# Self-study: a nanobody against LivF

## The target and its site

The target is LivF, the ATP-binding protein of a bacterial transporter that imports branched-chain amino acids. The sequence used here may be one domain of it.

Target sequence: MSTLLETHALTGGYGDFQALFGVDLKVDEGEIVALIGANGAGKSTLLKTVTGLLPAQKEQVTWRGEPIGGMAAERIVGLGLALVPEGRRLFPSLSVEENLLLGAQATRRRSRHTGMHAGAGAGAGAGAGAGAASTRQKPGKWNLASVFKLFPILEERRHQPSTSLSGGQQQMVAIGRALMSNPSLLMCDELSLGLAPIVVREIYAALPAIVEDGMSVLIVEQDVQLARRVSQRFYCLQEGHVSLSGASADASDADIANAYFGVAA

The binder is a nanobody, a single antibody domain that reaches its target mainly through three loops, CDR1, CDR2 and CDR3. Its residues are numbered sequentially along the chain shown.

Starting binder: QVQLQESGGGLVQAGGSLRLSCKASGIIFSSYFMTWYRQAPGKERELVALISTSSNTYTVDSVKGRFTISRDNVQNTVYLEMNNLKPEDTAVYYCNADNPIRGEDYWGQGTQVTVSS

Predicted structure:
């Protein structure tokens, strides 16, 4: 099993405040990994540091074995990492379909600007339109049709503004938008927050289809039982350290409670 | 042959206004999302405002309430009305036309906007 994402004694924080104190974590190809812990344990800081929204040392984050620490967030998305953020962050005045289409747009533009069209880039406007067509990316598996197959309610609502959707439906749009970039790794920041349990189960029921495509998923959740049920491996963060990790099926409730809260349950 | 021609840039005092235009030719304009991007010296190109094929709009928080995007599908032109300009709005502004279904997009050459303090 090939390693896709790995952190190496990852440190991170906000200005003078340090929230990560040497975190080792890996995500292999084709697996679902859970990152659990209480609020303030460093889960969101880890996601932001890995995705380039917070600073990192170059060697502290590797992608397919290559250092990416400190790389700008715009470039990291072009490598095939996609974030489904807390709070969904949809474009409220745009329709469901329009929100989804923007996910595909961002990836294409970054590929053009990273030098995949070096002869056809900003300078090629002066010389040759032909270069722009010669480096097109192979179409990905995720498009409007496959997202609608995954979440049929979105097809029913495709022309409605995102503000008319329930919170669960908005979360499905956020996931679909991330999939439209055809990532290798989908990182999900607290998908369950503010949603009824039956809606959460419906959203998480989509993960097998996503992973069947060969995609890897990193889920960040506070709900330990939910995270374990859907993942193969987990990491528990406590105060910026990994307090426990292992196979999701093997951990006892008591061990996880101790790692999560720092005391025996 | 597809061409996007920006105009309306220039030098303006802080607090002033400009109206950028981008006229498109060689495309079925109504089938394209139209977007204004900007790039300040030493910075990455960033999205400023977008208008969909259905004229739904989005503007980034840093310019919300100050910038307004609109389109005229008869004249094949997208506009960016910029009010209460600040020195940090100084950048080259680029027009982009994107058909997300066909996976095609086109860029203009850019127009300089300079806001003096």

No binding was measured for anything in this document: the structures and the outcomes alike are computed.

The site combines helices and loops on the target. It has a greasy part, with Phe91, Leu94, Leu101 and Leu102, and a charged and polar part, with Glu98, Gln105 and Arg108. In the starting model, the binder's Phe33 (CDR1) and Leu50 (CDR2) cover leucines, while Ser52 and Asn56 (CDR2) hydrogen-bond to the target's Glu98. In CDR3, Asp98 pairs with the target's Arg108, Pro100 rests on its Leu101, and Asp105 pairs with its Arg112.

Each question below changes the current lead, the best design so far. Try to answer before reading on.

## The CDR2 floor and the CDR3 loop

Is p.Leu50Asp + p.Ser54Val + p.Asp105Glu harmful or helpful to the complex with the target?

Prediction: Harmful, by a wide margin, so the starting design remains the current lead. Leu50 in CDR2 sits against the target's Leu94 and Leu102, Ser54 only grazes its Glu98, and Asp105 in CDR3 pairs with its Arg112. In the variant, the model finds no reliable placement for the binder. A charged Asp facing two leucines is a plausible cause, but the three mutations came together and cannot be separated.

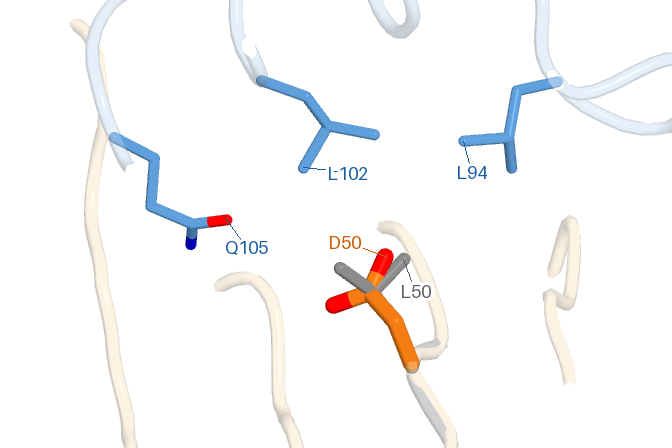
Close-up of p.Leu50Asp, old side chain gray, new one orange and target residues Leu94, Leu102 and Gln105 blue, with the variant laid onto the earlier design's pose. Only one of the repeated predictions is pictured each time, with dashes for its possible hydrogen bonds; the text goes by what most predictions agree on, which may be fewer bonds.

What happens to binding in the p.Pro100Asp variant?

Prediction: It likely goes down, and steeply; the current lead is unchanged. Pro100, in CDR3, lies against the target's Leu101. With Asp there, no trustworthy pose emerges. The likely reason is polarity: a charged side chain is a poor partner for a leucine.

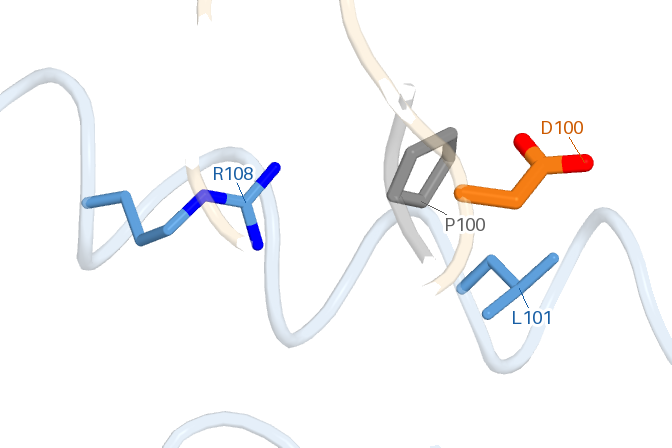
Close-up of p.Pro100Asp with target residues Leu101 and Arg108, the variant laid onto the earlier design's pose.

Give me a call on p.Gly103Leu: keep, cut, or indifferent?

Prediction: Keep; binding improves, and this variant becomes the current lead. Gly103, in CDR3, has only slight contact with the target's Arg108 and Arg136. Leu103 instead packs against the target's Gln137. Elsewhere, the binder's Tyr37 loses a hydrogen bond to the target's Arg109. Glycine has no side chain to offer, so the gain may come from the added surface.

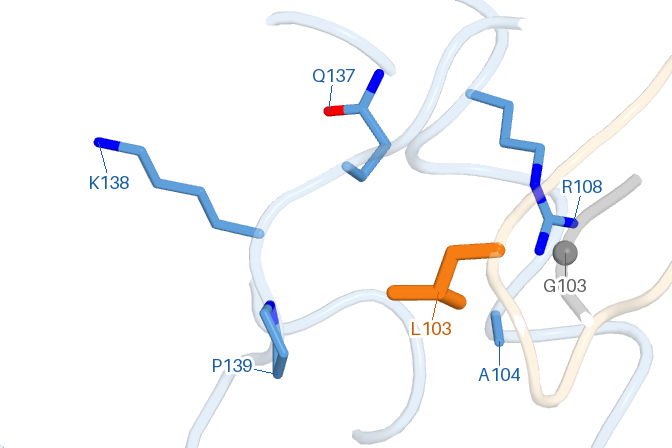
Close-up of p.Gly103Leu with target residues Ala104, Arg108, Gln137, Lys138 and Pro139.

Is p.Pro100Leu harmful or helpful to the complex with the target?

Prediction: Helpful, and the variant becomes the current lead. Where Pro100 touches only the target's Leu101, Leu100 reaches Leu101, Leu102 and Gln105. The binder's Asp105 also gains a salt bridge to the target's Arg108, while Asp98 loses its packing on Gln105. A longer greasy side chain probably suits this leucine-rich patch better.

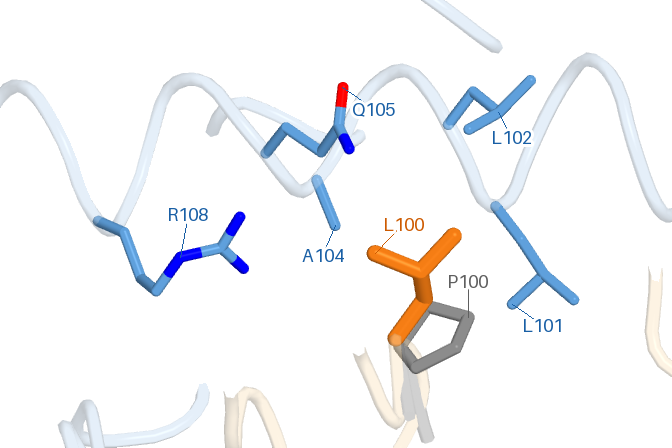
Close-up of p.Pro100Leu with target residues Leu101, Leu102, Ala104, Gln105 and Arg108.

## The middle of CDR3 and its neighbors

What happens to binding in the p.Ile101Phe variant?

Prediction: It likely goes down, by a large amount, and the variant is dropped. Ile101, in CDR3, has only a light touch on the target's Leu101. The model with Phe101 puts the binder in a different place, where the new ring packs on the target's Thr51, Leu53, Ala73, Val77 and Leu83. The large aromatic side chain may favor that other greasy patch over the original site.

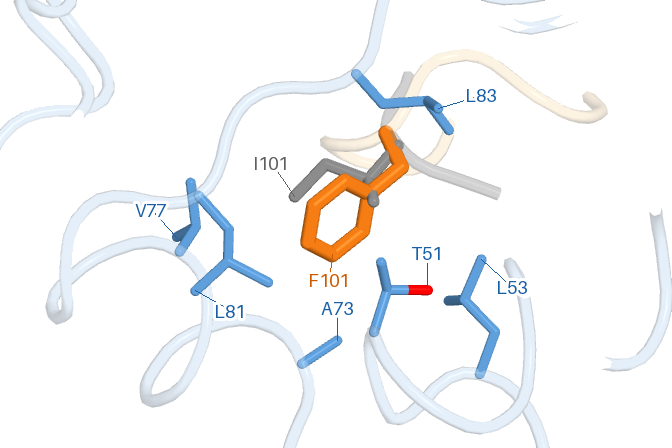
Close-up of p.Ile101Phe with target residues Thr51, Leu53, Ala73, Val77, Leu81 and Leu83, the old binder laid onto the new pose.

Give me a call on p.Asn56Arg + p.Arg102Tyr + p.Asp105Phe: keep, cut, or indifferent?

Prediction: Cut; binding worsens greatly, and the current lead stands. Before the change, Asn56 in CDR2 packs on the target's Leu94 and hydrogen-bonds to its Glu98. Arg102 in CDR3 has no steady partner, and Asp105, also in CDR3, pairs with the target's Arg108 and Arg112. Afterwards, the model cannot place the binder with any confidence. Without a pose there are no contacts to compare, and nothing here shows which mutation does the damage.

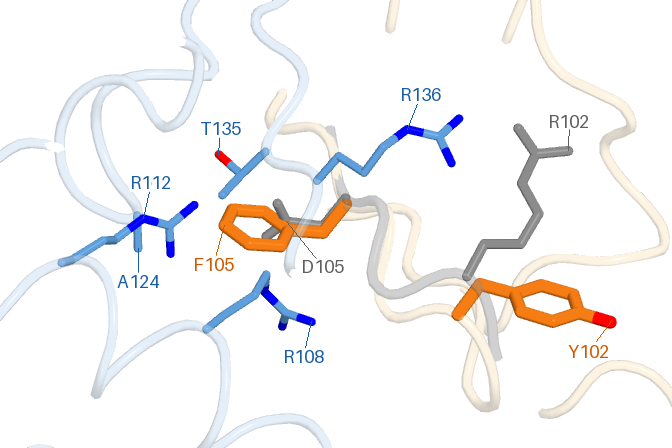
Close-up of p.Arg102Tyr and p.Asp105Phe with target residues Arg108, Arg112, Ala124, Thr135 and Arg136, the variant laid onto the earlier design's pose.

Is p.Arg102Lys harmful or helpful to the complex with the target?

Prediction: Neither; roughly neutral, so the current lead is kept. Neither Arg102 nor Lys102 holds a steady contact with the target. The pose shifts a little, and the binder's Tyr106 loses its packing on the target's Ala132. The swap keeps the positive charge at a position with little direct role, which fits a flat result.

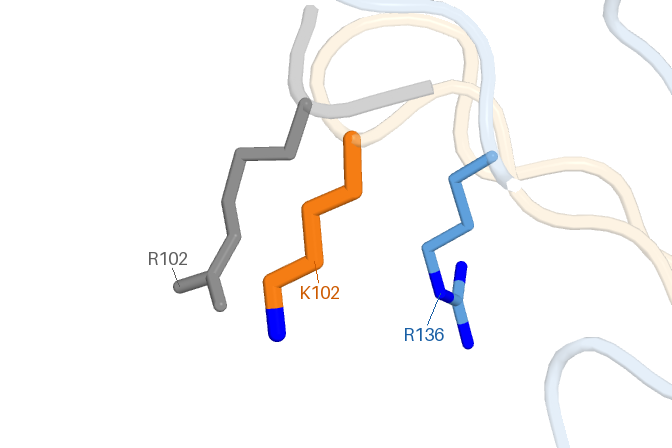
Close-up of p.Arg102Lys with target residue Arg136.

What happens to binding in the p.Leu50Met + p.Asp98Lys + p.Leu103His variant?

Prediction: It likely goes down, and the current lead stays. Met50 in CDR2 still packs on the target's Leu102, as Leu50 did. In CDR3, Asp98 gives up its hydrogen bond to the target's Gln105 and its salt bridge to Arg108; Lys98 packs on Phe91 and Leu94 and hydrogen-bonds to Ser93. Leu103 leaves the target's Ala104, and His103 packs on Arg89 and Phe91 and hydrogen-bonds to the backbone of Arg89. The whole pose is different. Losing the negative charge that faced Arg108 may contribute, but the mutations are not tested apart.

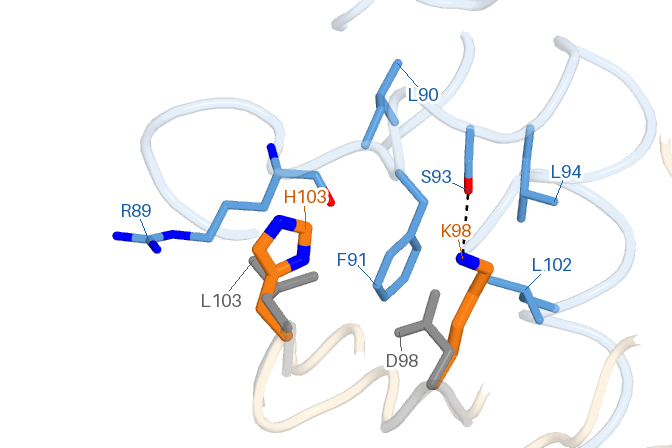
Close-up of p.Leu103His and p.Asp98Lys with target residues Arg89, Leu90, Phe91, Ser93, Leu94 and Leu102, the old binder laid onto the new pose.

## The loop edges and the arginine side

Give me a call on p.Ser31Lys + p.Tyr58His + p.Asp105Glu: keep, cut, or indifferent?

Prediction: Keep; binding improves, and the variant becomes the current lead. Position 31, in CDR1, has no steady target contact before or after. His58, in CDR2, packs on the target's Phe91 just as Tyr58 did. Glu105, in CDR3, keeps the packing and salt bridge with Arg108 but loses the one with Arg112. Leu50's packing on the target's Leu102 and Thr57's backbone hydrogen bond to Ser93 also disappear. The contacts do not explain the gain, and no single mutation can claim it.

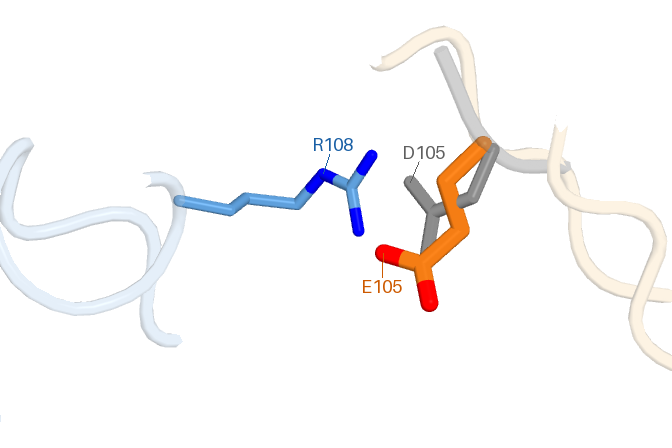
Close-up of p.Asp105Glu with target residue Arg108, the old binder laid onto the new pose.

Is p.Ser54Thr harmful or helpful to the complex with the target?

Prediction: Neither; roughly neutral, and the current lead is retained. Ser54, in CDR2, scarcely meets the target's Glu98, whereas Thr54 hydrogen-bonds to it. The binder's Ser52 and Asn56 already bond to that same Glu98, so one more polar partner may add little.

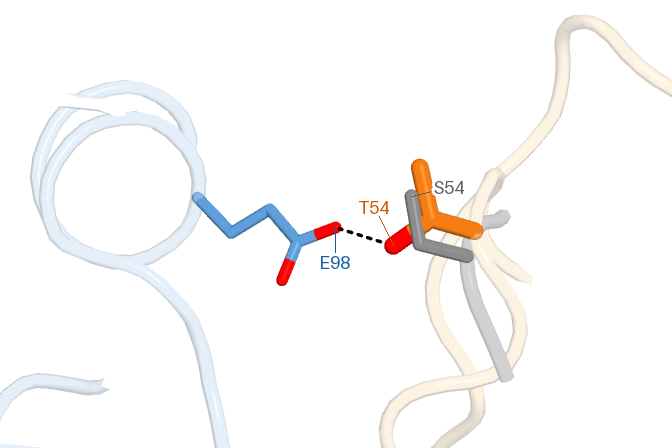
Close-up of p.Ser54Thr with target residue Glu98.

What happens to binding in the p.Leu100Ile variant?

Prediction: It likely goes down, so Leu100 stays in the current lead. Both side chains, in CDR3, pack on the target's Leu101, Leu102 and Gln105. The pose shifts, however, and the backbone of the binder's Leu103 loses its hydrogen bond to the target's Arg108. Isoleucine is equally greasy but differently branched, so shape may matter here as well as greasiness.

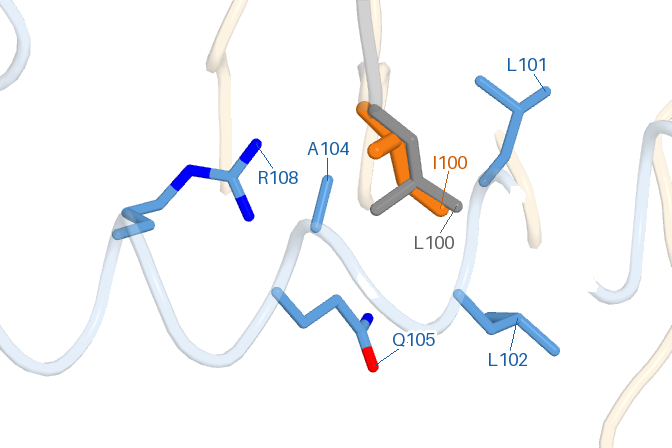
Close-up of p.Leu100Ile with target residues Leu101, Leu102, Ala104, Gln105 and Arg108.

Give me a call on p.Glu105Met: keep, cut, or indifferent?

Prediction: Indifferent; binding is flat, and the current lead does not change. Glu105, in CDR3, packs on and pairs with the target's Arg108. Met105 gives up the salt bridge but packs on Gln105, Arg108 and Arg109. The binder's Tyr37 and Trp107 gain contacts with Arg109, while Leu103's backbone hydrogen bond to Arg108 is lost. The new packing may roughly offset the missing charge pair.

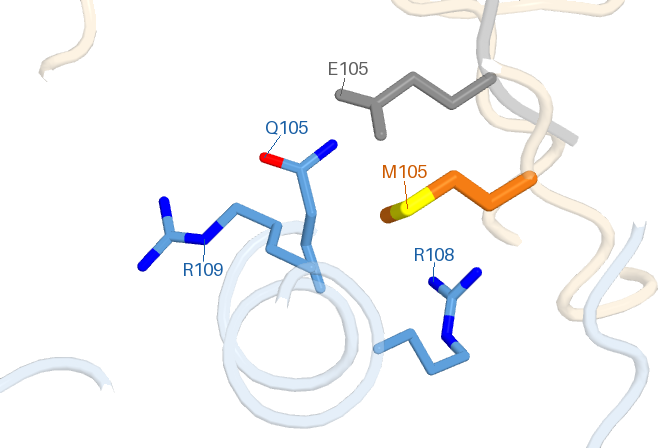
Close-up of p.Glu105Met with target residues Gln105, Arg108 and Arg109.

## The greasy center and its polar rim

Is p.Leu50Tyr harmful or helpful to the complex with the target?

Prediction: Harmful, severely so, and the mutation is not carried forward. Leu50, in CDR2, packs on the target's Leu94. With Tyr50, the model settles on no dependable pose. Tyrosine is bulkier and carries a polar hydroxyl, so it may simply not fit the space that leucine fills.

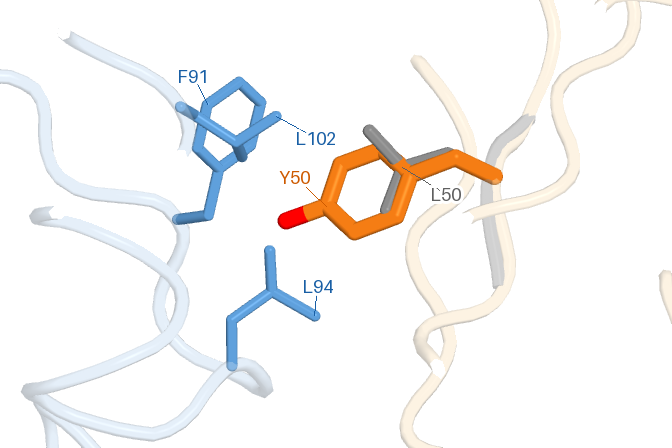
Close-up of p.Leu50Tyr with target residues Phe91, Leu94 and Leu102, the variant laid onto the earlier design's pose.

What happens to binding in the p.Phe33Met variant?

Prediction: It likely goes down, by a large amount; Phe33 remains in the current lead. Phe33, in CDR1, packs on the target's Glu98 and Leu102, but Met33 keeps only Leu102. The pose shifts, and Leu103's backbone hydrogen bond to the target's Arg108 goes too. Methionine is greasy but lacks the broad aromatic ring, which may be what this spot needs.

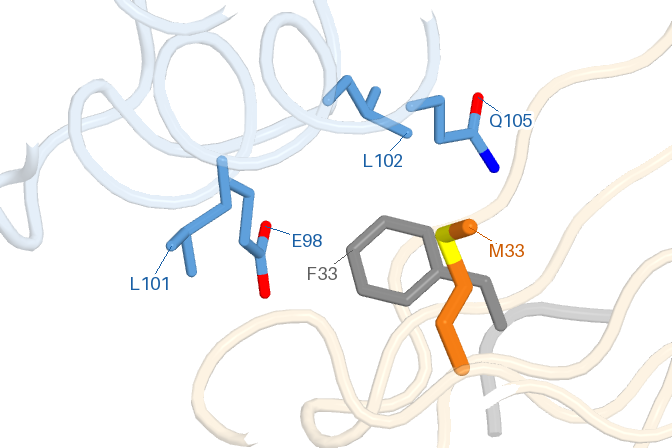
Close-up of p.Phe33Met with target residues Glu98, Leu101, Leu102 and Gln105.

Give me a call on p.Asp98Glu: keep, cut, or indifferent?

Prediction: Cut; binding worsens sharply, and the current lead keeps Asp98. In CDR3, Asp98 hydrogen-bonds to the target's Gln105 and pairs with Arg108. Glu98 does both, packs on the same two residues, and adds a salt bridge to Arg109. The binder's Leu50 and Glu105 gain contacts as well. The contact list therefore fails to explain the drop; the pose shifts, and the longer side chain may be a poor fit.

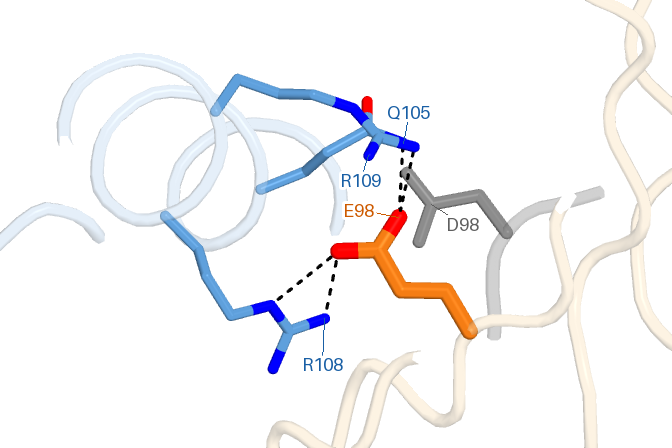
Close-up of p.Asp98Glu with target residues Gln105, Arg108 and Arg109.

Is p.Leu50Tyr + p.Ser52Ile + p.Thr57Ala harmful or helpful to the complex with the target?

Prediction: Harmful, again by a wide margin, and the current lead holds. All three positions are in CDR2. Leu50 packs on the target's Leu94, Ser52 packs on and hydrogen-bonds to Glu98, and Thr57 lightly touches Ser93 and Leu94. The variant yields no reliable pose. Tyr50 is just as damaging when tested alone, so it may account for the result; the effects of Ile52 and Ala57 remain unknown.

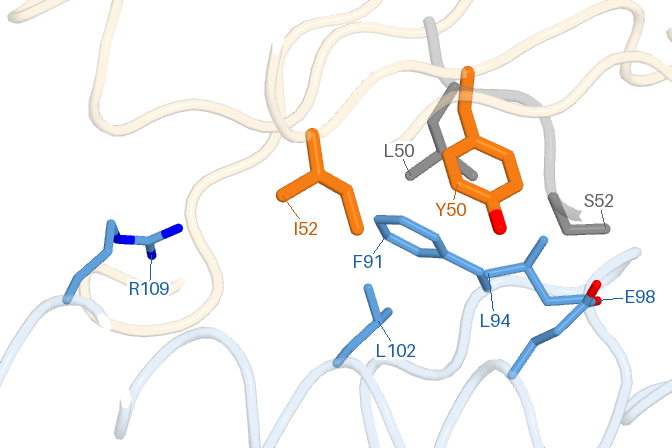
Close-up of p.Leu50Tyr and p.Ser52Ile with target residues Phe91, Leu94, Glu98, Leu102 and Arg109.

What happens to binding in the p.Thr53Trp variant?

Prediction: It likely goes down, and Thr53 is kept. Thr53, in CDR2, has marginal contact with the target's Glu98, whereas Trp53 packs on Leu101. Tyr37 gains a hydrogen bond to the target's Arg109, but the pose shifts and Leu103's backbone loses its bond to Arg108. The bulk of tryptophan may cost more in displacement than its new contact returns.

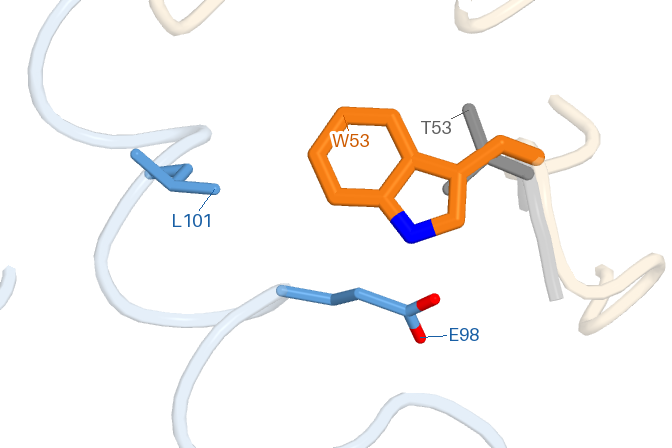
Close-up of p.Thr53Trp with target residues Glu98 and Leu101.

## The whole interface

The best design overall is the variant that brought in p.Ser31Lys + p.Tyr58His + p.Asp105Glu, on top of p.Gly103Leu and p.Pro100Leu. It is predicted to bind far better than the starting design, though its modelled interface earns only moderate confidence.

Final binder: QVQLQESGGGLVQAGGSLRLSCKASGIIFSKYFMTWYRQAPGKERELVALISTSSNTHTVDSVKGRFTISRDNVQNTVYLEMNNLKPEDTAVYYCNADNLIRLEEYWGQGTQVTVSS

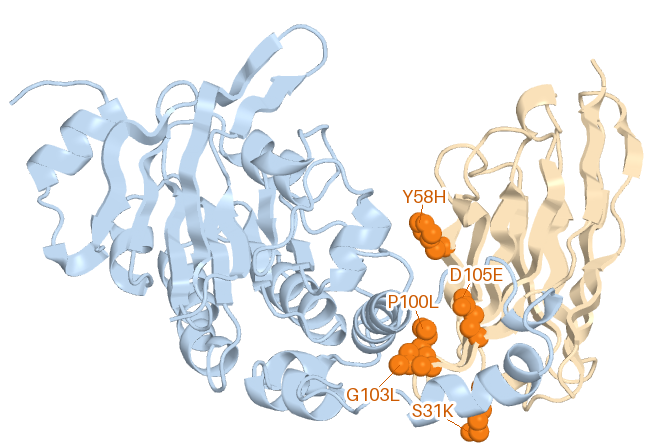
The whole final complex, target pale blue and binder pale orange, with the side chains that differ from the start as orange spheres.

## What this target wants from a binder

The predictions favor a greasy center. Position 100 does best with leucine: proline is weaker, isoleucine is worse, and aspartate is far worse. Position 50 favors leucine and rejects tyrosine; aspartate and methionine appear only in losing combinations. Position 33 favors phenylalanine over methionine. Leucine at 103 improves on glycine.

Around that center, polar and acidic groups match the target's own. Ser52 and Asn56 address the target's Glu98, though neither was tested alone. Aspartate at 98 faces Arg108, and even glutamate is a poor substitute. Position 105 is more forgiving: it accepts glutamate or methionine next to Arg108. Positions 54 and 102 tolerate the conservative swaps tried. The benefit of Lys31, His58 and Glu105 belongs to the group, not to any one of them.

The predictions advise against large aromatic side chains at 50, 53 and 101, and against a charge facing the leucines at 100. One spot remains untested: the binder's Glu44 lies near the target's Glu74, where like charges may repel. The broader lesson is that extra contacts do not guarantee a better design; several variants gain them and are still predicted to bind worse.